Designing a minibinder against 6-pyruvoyl-tetrahydropterin synthase

The target is 6-pyruvoyl-tetrahydropterin synthase from Methanopyri: MPRVYLDGRELGLRFSACHVIPGHGKCGRLHGHTYHVSVELLGERTEPHGFVYDFDELKSTVRELIKPLDHRVLLPTESELFEIEESGNEITVRLSDGKRYVFPREDVVLIPTRSLSAEDLAEYLADELERRLAGDNLKELRVRVDEGWGQGAEVVRRLD

The starting design is a 91-residue minibinder: SNENFVKYSNEEKEAILEEVYDMQDAVEDGELSEAQRKAIAASAAKVLDRIVKDEALKQYYKDEAVQGIMSGKKSAQLDILELIARLIIEN

Predicted starting complex, target first:
Amino acid sequence: MPRVYLDGRELGLRFSACHVIPGHGKCGRLHGHTYHVSVELLGERTEPHGFVYDFDELKSTVRELIKPLDHRVLLPTESELFEIEESGNEITVRLSDGKRYVFPREDVVLIPTRSLSAEDLAEYLADELERRLAGDNLKELRVRVDEGWGQGAEVVRRLD
Amino acid sequence: SNENFVKYSNEEKEAILEEVYDMQDAVEDGELSEAQRKAIAASAAKVLDRIVKDEALKQYYKDEAVQGIMSGKKSAQLDILELIARLIIEN
């Protein structure tokens, strides 16, 4: 059973975003990363071309998913450490350590995670890809989120 | 290491890769005009000037890049830009 893949760094499947992880050293300050997203699919070959999944379709799906995250502030809606209030065209964030941020609404993307670690982003992207990928031939989805060179997180999902 | 290529730190590679990524994004976003193809071909050639040391190999890659990008075929344009990204990553 073939495994097909997209290498996010070679293909430019990336987004630059900033976040804060309260109480975690330097990451407790607002800062940014460029994330690269790599994807693998395990599945049976389909007719008429014998593809597990069309590469152009997979690339487009990943790009559509990550493009809204690019050049944004990411905030975790499921965090007990973040109090997020939307008012008018602004989003006010209060952290458990007493810090306060105010962002234009358009600069922010709310992510339904408990934090914004590489692990949380990989989980989020895997959830979104699982909903978007169609095919009863697919058995497994792997999503890797690289947070710079040589480090990142990978999530594996069963699709069958 | 490969003596035909300039050695960059990972931080320097990231900066150069962002230039290549911007070109990939432009190709992915829609069909390029002739003016856009010329601009991207020129930018790709400049990246190759910065990453390839050997003059014969440099000219070879630059000629291939111009030909591929000016072809008007998205697949050929992306193939060239992906090759350039791989050259940066691997060297």

The site on the target includes R9, E10, L11, K59, S60 and R63 in helices, R14 and H36 in strands, and G12 and W149 in loops. It is rich in positive charge, and the binder meets it with helices 1 and 4.

All structures here are computed, and the effect of each mutation is inferred from predictions rather than measured. Each candidate is made from the best design so far, called the parent, and compared with it.

Does E28->D improve the predicted fit with the target? Binder E28, on helix 1, rests against target R63 and forms a salt bridge with it. No, predicted binding worsens, and the binder cannot be placed with confidence. Aspartate keeps the charge but is one carbon shorter, which suggests that reach or contact surface matters here.

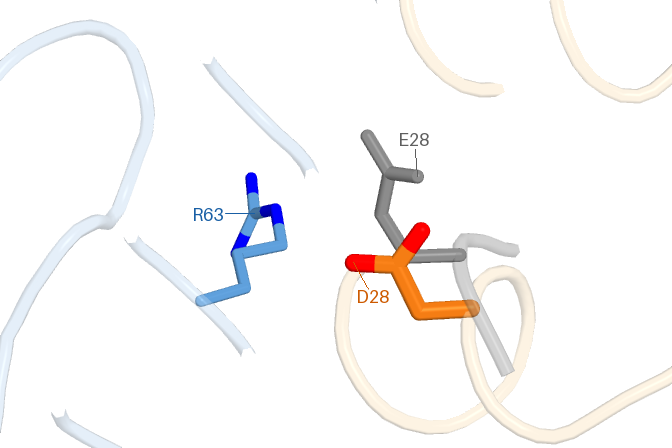
E28->D beside target R63, with the old side chain in gray, the new one in orange and target residues in blue. Only one of the repeated predictions is pictured each time, with dashes for its possible hydrogen bonds; only those that persist from model to model count as bonds in the text.

Would you expect I89->R to make a better or a worse binder? Binder I89, on helix 4, lies against target R9, E10 and W149. The prediction is a far worse binder, with no reliable bound arrangement. A likely reason is that a compact hydrophobic group gives way to a long, positive one next to the target's own R9.

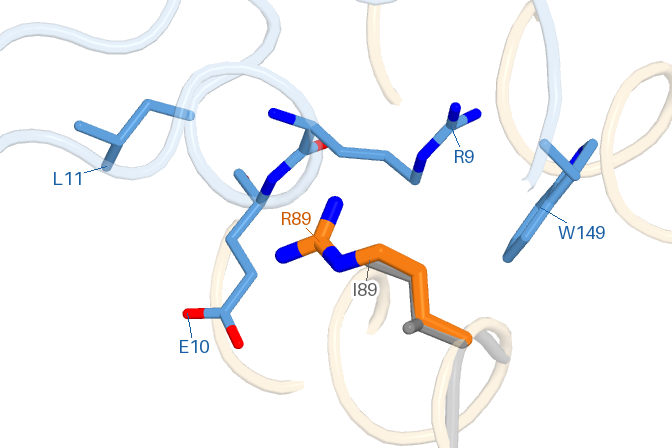
I89->R overlaid on the parent's pose, with target R9, E10, L11 and W149.

Is predicted binding gained or reduced with Q24->A? Binder Q24, on helix 1, hydrogen bonds to the target backbone at E10 and G12. It is reduced, and the binder's position becomes uncertain. Alanine's methyl group cannot make those hydrogen bonds, which probably accounts for the loss.

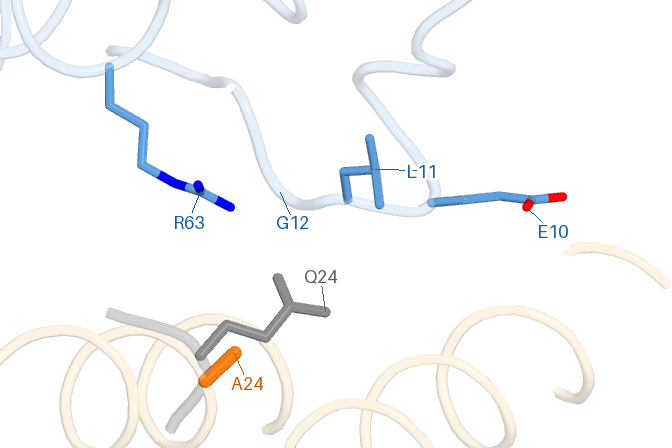
Q24->A with target E10, L11, G12 and R63.

Do E14->D and D25->L together tighten or loosen the modelled complex? On binder helix 1, E14 hydrogen bonds to target W149, and D25 forms a salt bridge with target R14. They loosen it greatly, leaving no dependable contacts to inspect. Leucine cannot pair with arginine's charge, and aspartate shortens the reach toward W149, but this candidate alone cannot separate the two effects.

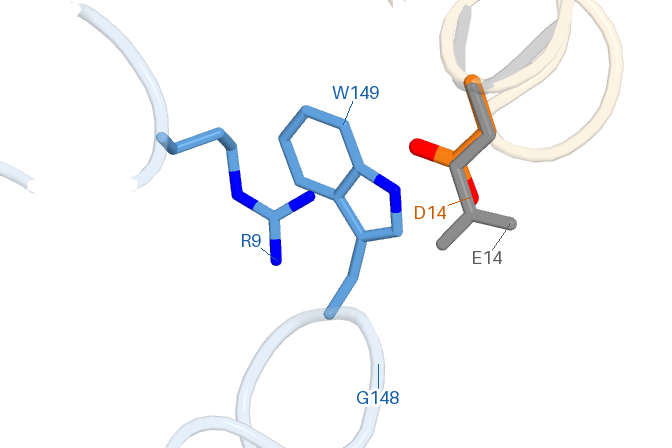
E14->D overlaid on the parent's pose, with target R9, G148 and W149.

Does Q24->Y improve complementarity in the modelled interface? It replaces the binder glutamine that bonds to the backbone of target E10 and G12. No, predicted binding worsens sharply, and no clear docking emerges. Tyrosine can form hydrogen bonds, but its rigid ring probably cannot fit where the slimmer amide meets the backbone.

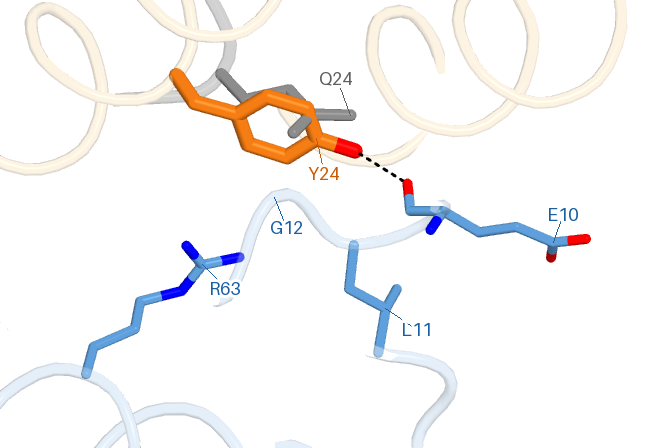
Q24->Y with target E10, L11, G12 and R63.

Does L17->Y turn the parent into a better or a worse binder? Binder L17, on helix 1, sits against target W149. It is predicted to be far worse, and where it would sit is unclear. The space beside the tryptophan may be too tight for a ring with a polar tip.

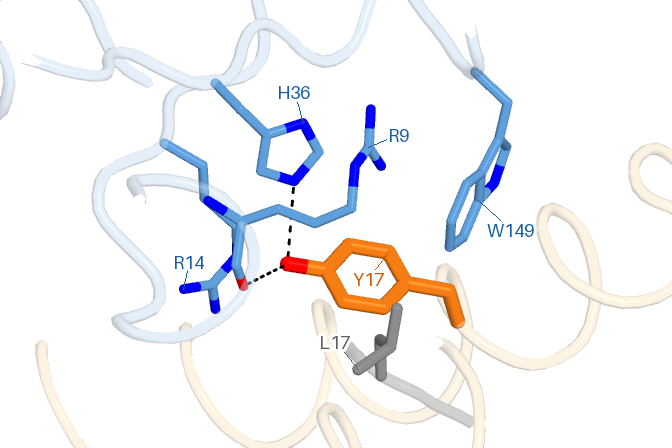
L17->Y with target R9, R14, H36 and W149.

Is binding gained or reduced with L17->F, which swaps that same leucine beside target W149 for a purely hydrophobic ring? Predicted binding is greatly reduced, again without a trustworthy placement. Since phenylalanine has no hydroxyl, the two results together point to size or shape more than polarity.

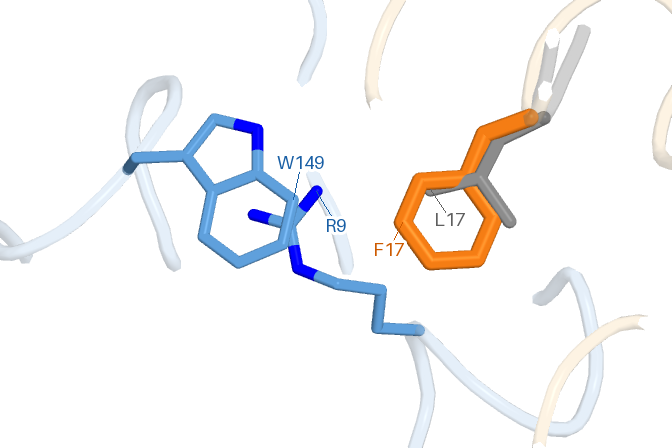
L17->F with target R9 and W149.

In the model, do Y21->L and I89->F tighten or loosen the complex? Binder Y21, on helix 1, touches target R9, G12, R14 and H36, and hydrogen bonds to H36 and the backbone of R9. Binder I89 contacts target R9, E10 and W149. The pair loosens the modelled complex greatly, and its geometry is unresolved. Leucine gives up the tyrosine's hydrogen bonds, and phenylalanine may crowd its neighbours; either or both could be responsible.

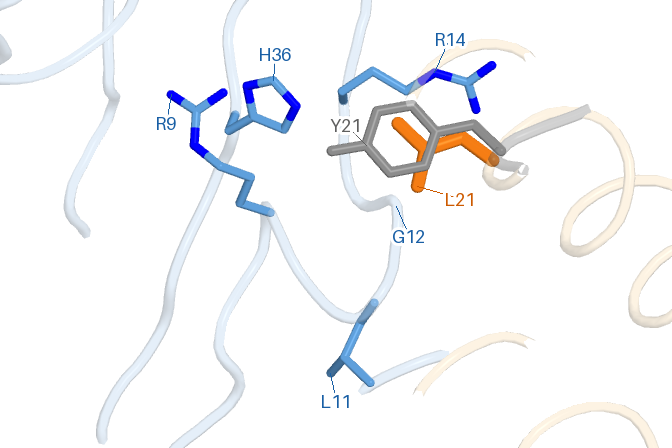
Y21->L overlaid on the parent's pose, with target R9, L11, G12, R14 and H36.

Does E14->D on its own improve the fit? The binder glutamate it replaces hydrogen bonds to target W149. Yes, predicted binding improves, and this candidate becomes the parent. Binder D14 keeps the hydrogen bond, also presses against W149, and gains a salt bridge with target R9, while binder Y21 loses its packing against target H36. The shorter side chain seems to position its carboxylate more favorably. This also implicates D25->L in the earlier double mutant's loss, plausibly through the missing salt bridge with target R14.

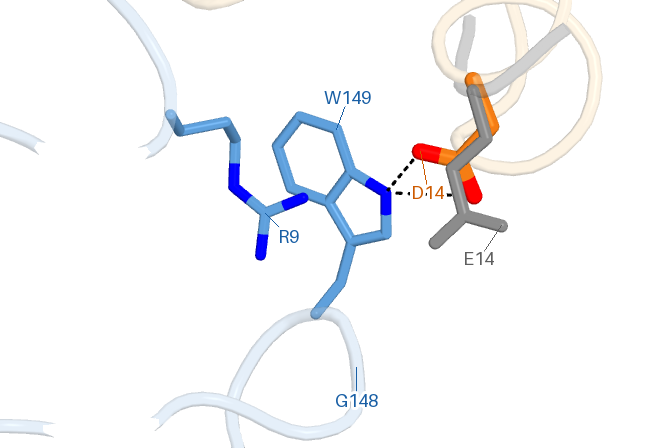
E14->D with target R9, G148 and W149.

Would you judge that D14->M makes a better or a worse binder? In the new parent, binder D14 pairs with target R9 and both touches and hydrogen bonds to target W149. The computed answer is a far worse binder, with no settled position on the target. Methionine offers hydrophobic surface but no carboxylate, so the polar interactions here appear to matter.

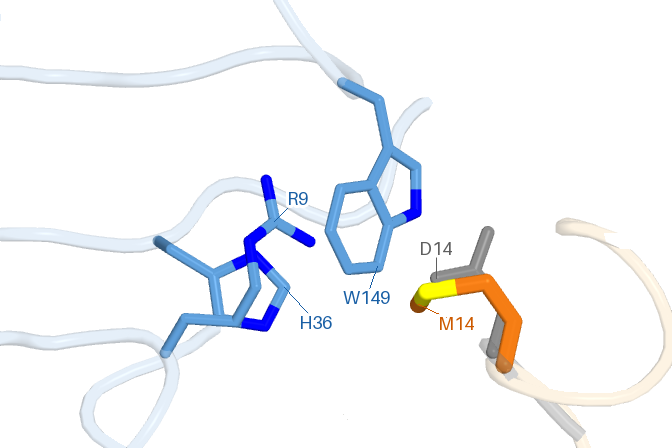
D14->M overlaid on the parent's pose, with target R9, H36 and W149.

Is predicted binding gained or reduced with E82->Y? In the parent, binder E82 on helix 4 leans on target L11. It is gained, and the mutation is carried forward alongside D14. Binder Y82 still touches L11 and adds a hydrogen bond to target K59; its ring plausibly makes a better neighbour for leucine than a charged group does. Salt bridges shift elsewhere too: binder E28 switches from target R63 to K59, binder D29 picks up R63, and binder D14 loses target R9. The gain may therefore reflect adjustments across the interface.

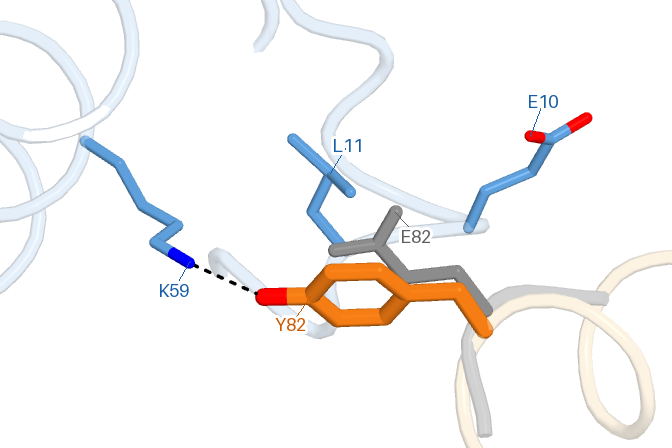
E82->Y with target E10, L11 and K59.

Does D29->W tighten or loosen the modelled complex? Binder D29, on helix 1, now forms a salt bridge with target R63. It loosens the complex, so the parent stays. Binder W29 lies against R63 but cannot pair with its charge. The binder also loses the hydrogen bond from Q24 to the target's G12 backbone, and the bonds from E28 and Y82 to target K59. The bulky ring may disturb more than its new contact repays.

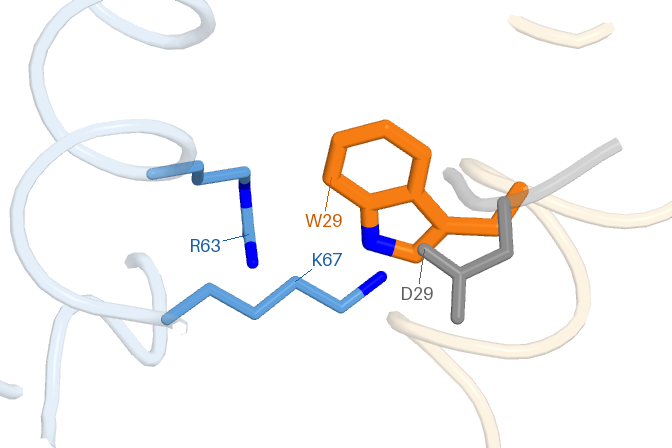
D29->W with target R63 and K67.

Do D14->S and R86->Y improve complementarity with the target? Binder D14 touches and hydrogen bonds to target W149, while binder R86, on helix 4, lies along target E10 and forms a salt bridge with it. No, predicted binding worsens greatly, and the complex is too uncertain to read contacts from. Serine may serve W149 less well, and tyrosine cannot balance the charge of E10, but neither mutation is tested alone.

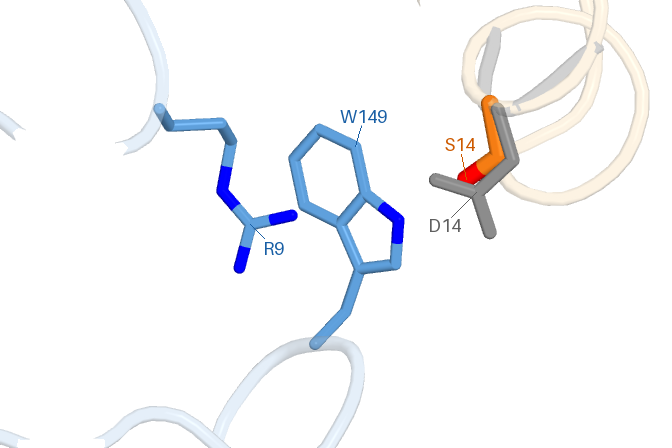
D14->S overlaid on the parent's pose, with target R9 and W149.

Do E28->F and I40->V make a better or a worse binder? Binder E28 forms a salt bridge with target K59 and rests on target R63, while binder I40, on helix 2, has no consistent contact with the target. The prediction is a better binder, and both mutations pass into the new parent. Binder F28 spreads across target K59, S60 and R63, and V40 still makes no steady contact. Binder Y82 loses its hydrogen bond to K59, and binder E90 no longer sits close to the like charge of target E10. The ring probably benefits from covering the hydrocarbon stems of lysine and arginine, although a contribution from V40 cannot be excluded.

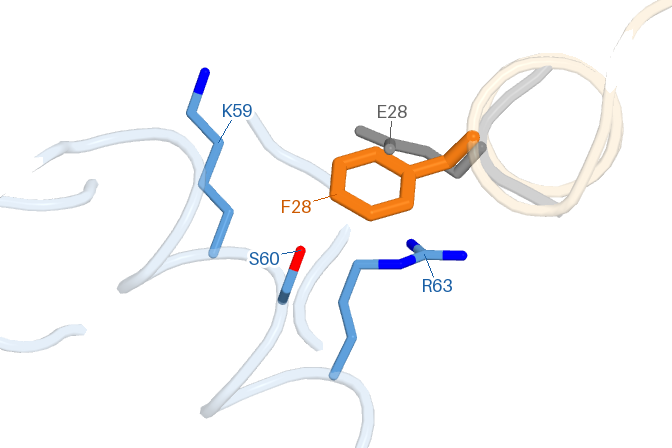
E28->F with target K59, S60 and R63.

Is binding gained or reduced with N10->Y? Binder N10, on helix 1, touches target W149. Neither; predicted binding is about the same, and the parent keeps its asparagine. Binder Y10 also touches W149 and finds no new partner, so the larger side chain seems to add little.

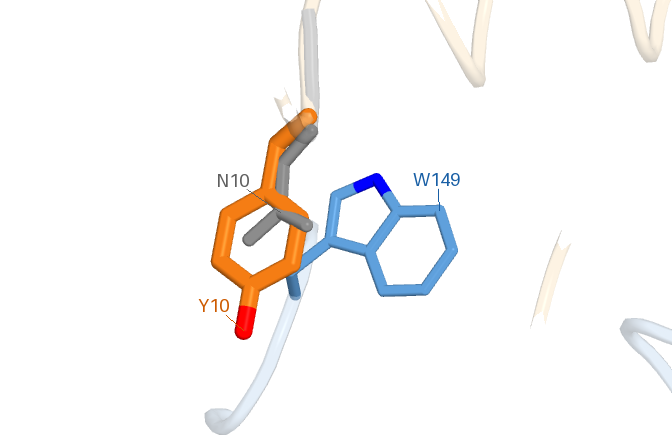
N10->Y with target W149.

In the model, does Y21->E tighten or loosen the complex? Binder Y21 lies against target R9, G12 and R14, with hydrogen bonds to target H36 and the R9 backbone. It loosens the modelled complex greatly, and no convincing bound position remains. A negative charge might seem suited to two arginines, but it apparently cannot replace the ring's broad surface and the reach of its hydroxyl.

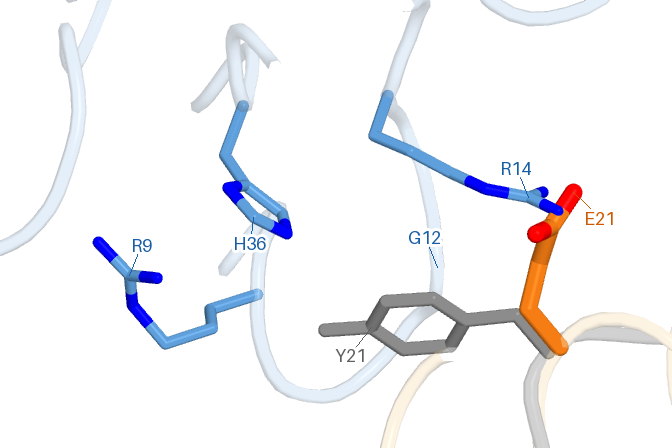
Y21->E overlaid on the parent's pose, with target R9, G12, R14 and H36.

Do Y21->M and Q24->M improve the fit? Between them, these binder residues hydrogen bond to target H36 and the backbone of R9, E10 and G12, and Y21 also covers R9, G12 and R14. No, predicted binding is far worse, with no reliable picture of the complex. Methionine is a poor hydrogen bond partner, which likely matters at both positions, though the share of each is unknown.

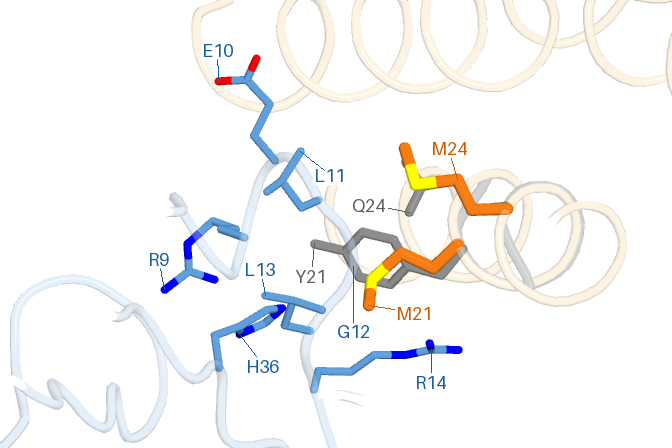
Y21->M and Q24->M overlaid on the parent's pose, with target R9, E10, L11, G12, L13, R14 and H36.

The best design carries E14->D, E28->F, I40->V and E82->Y, and is predicted to bind far better than the start, with a confidently modelled interface. Its sequence is: SNENFVKYSNEEKDAILEEVYDMQDAVFDGELSEAQRKAVAASAAKVLDRIVKDEALKQYYKDEAVQGIMSGKKSAQLDILYLIARLIIEN

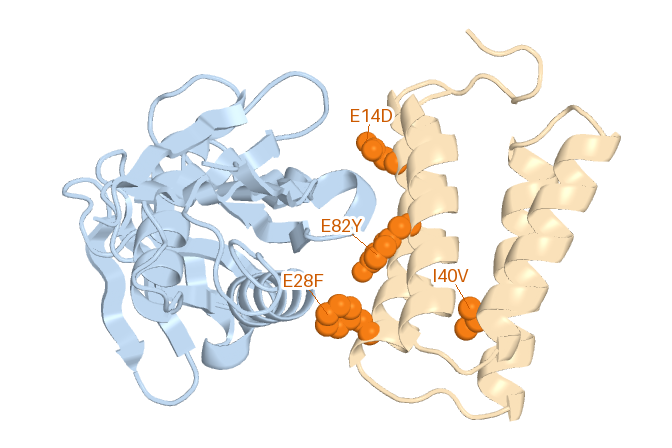
The whole final complex, with the target in pale blue, the binder in pale orange and the side chains that differ from the start as orange spheres.

Against this target, the predictions favor a closely fitted core. Binder Y21 and Q24 supply hydrogen bonds to the target backbone from R9 to G12, and Y21 also bonds to target H36. Around target W149, they favor a short acid at binder position 14 and branched aliphatic side chains at 17 and 89, while position 10 accepts either asparagine or tyrosine.

Around that core, the favored design pairs binder D25 with target R14 and R63, binder D29 with target R63, and binder R86 with target E10. It places aromatic rings at binder position 82, against target L11, and at 28, across target K59, S60 and R63. The support for D25, R86 and F28 comes from double mutants and is less direct.

In the binder, the predictions argue against rings at 17, 24 or 29, a positive charge at 89, methionine at 14, a shortened acid at 28, and replacements that give up the hydrogen bonds of Y21 and Q24.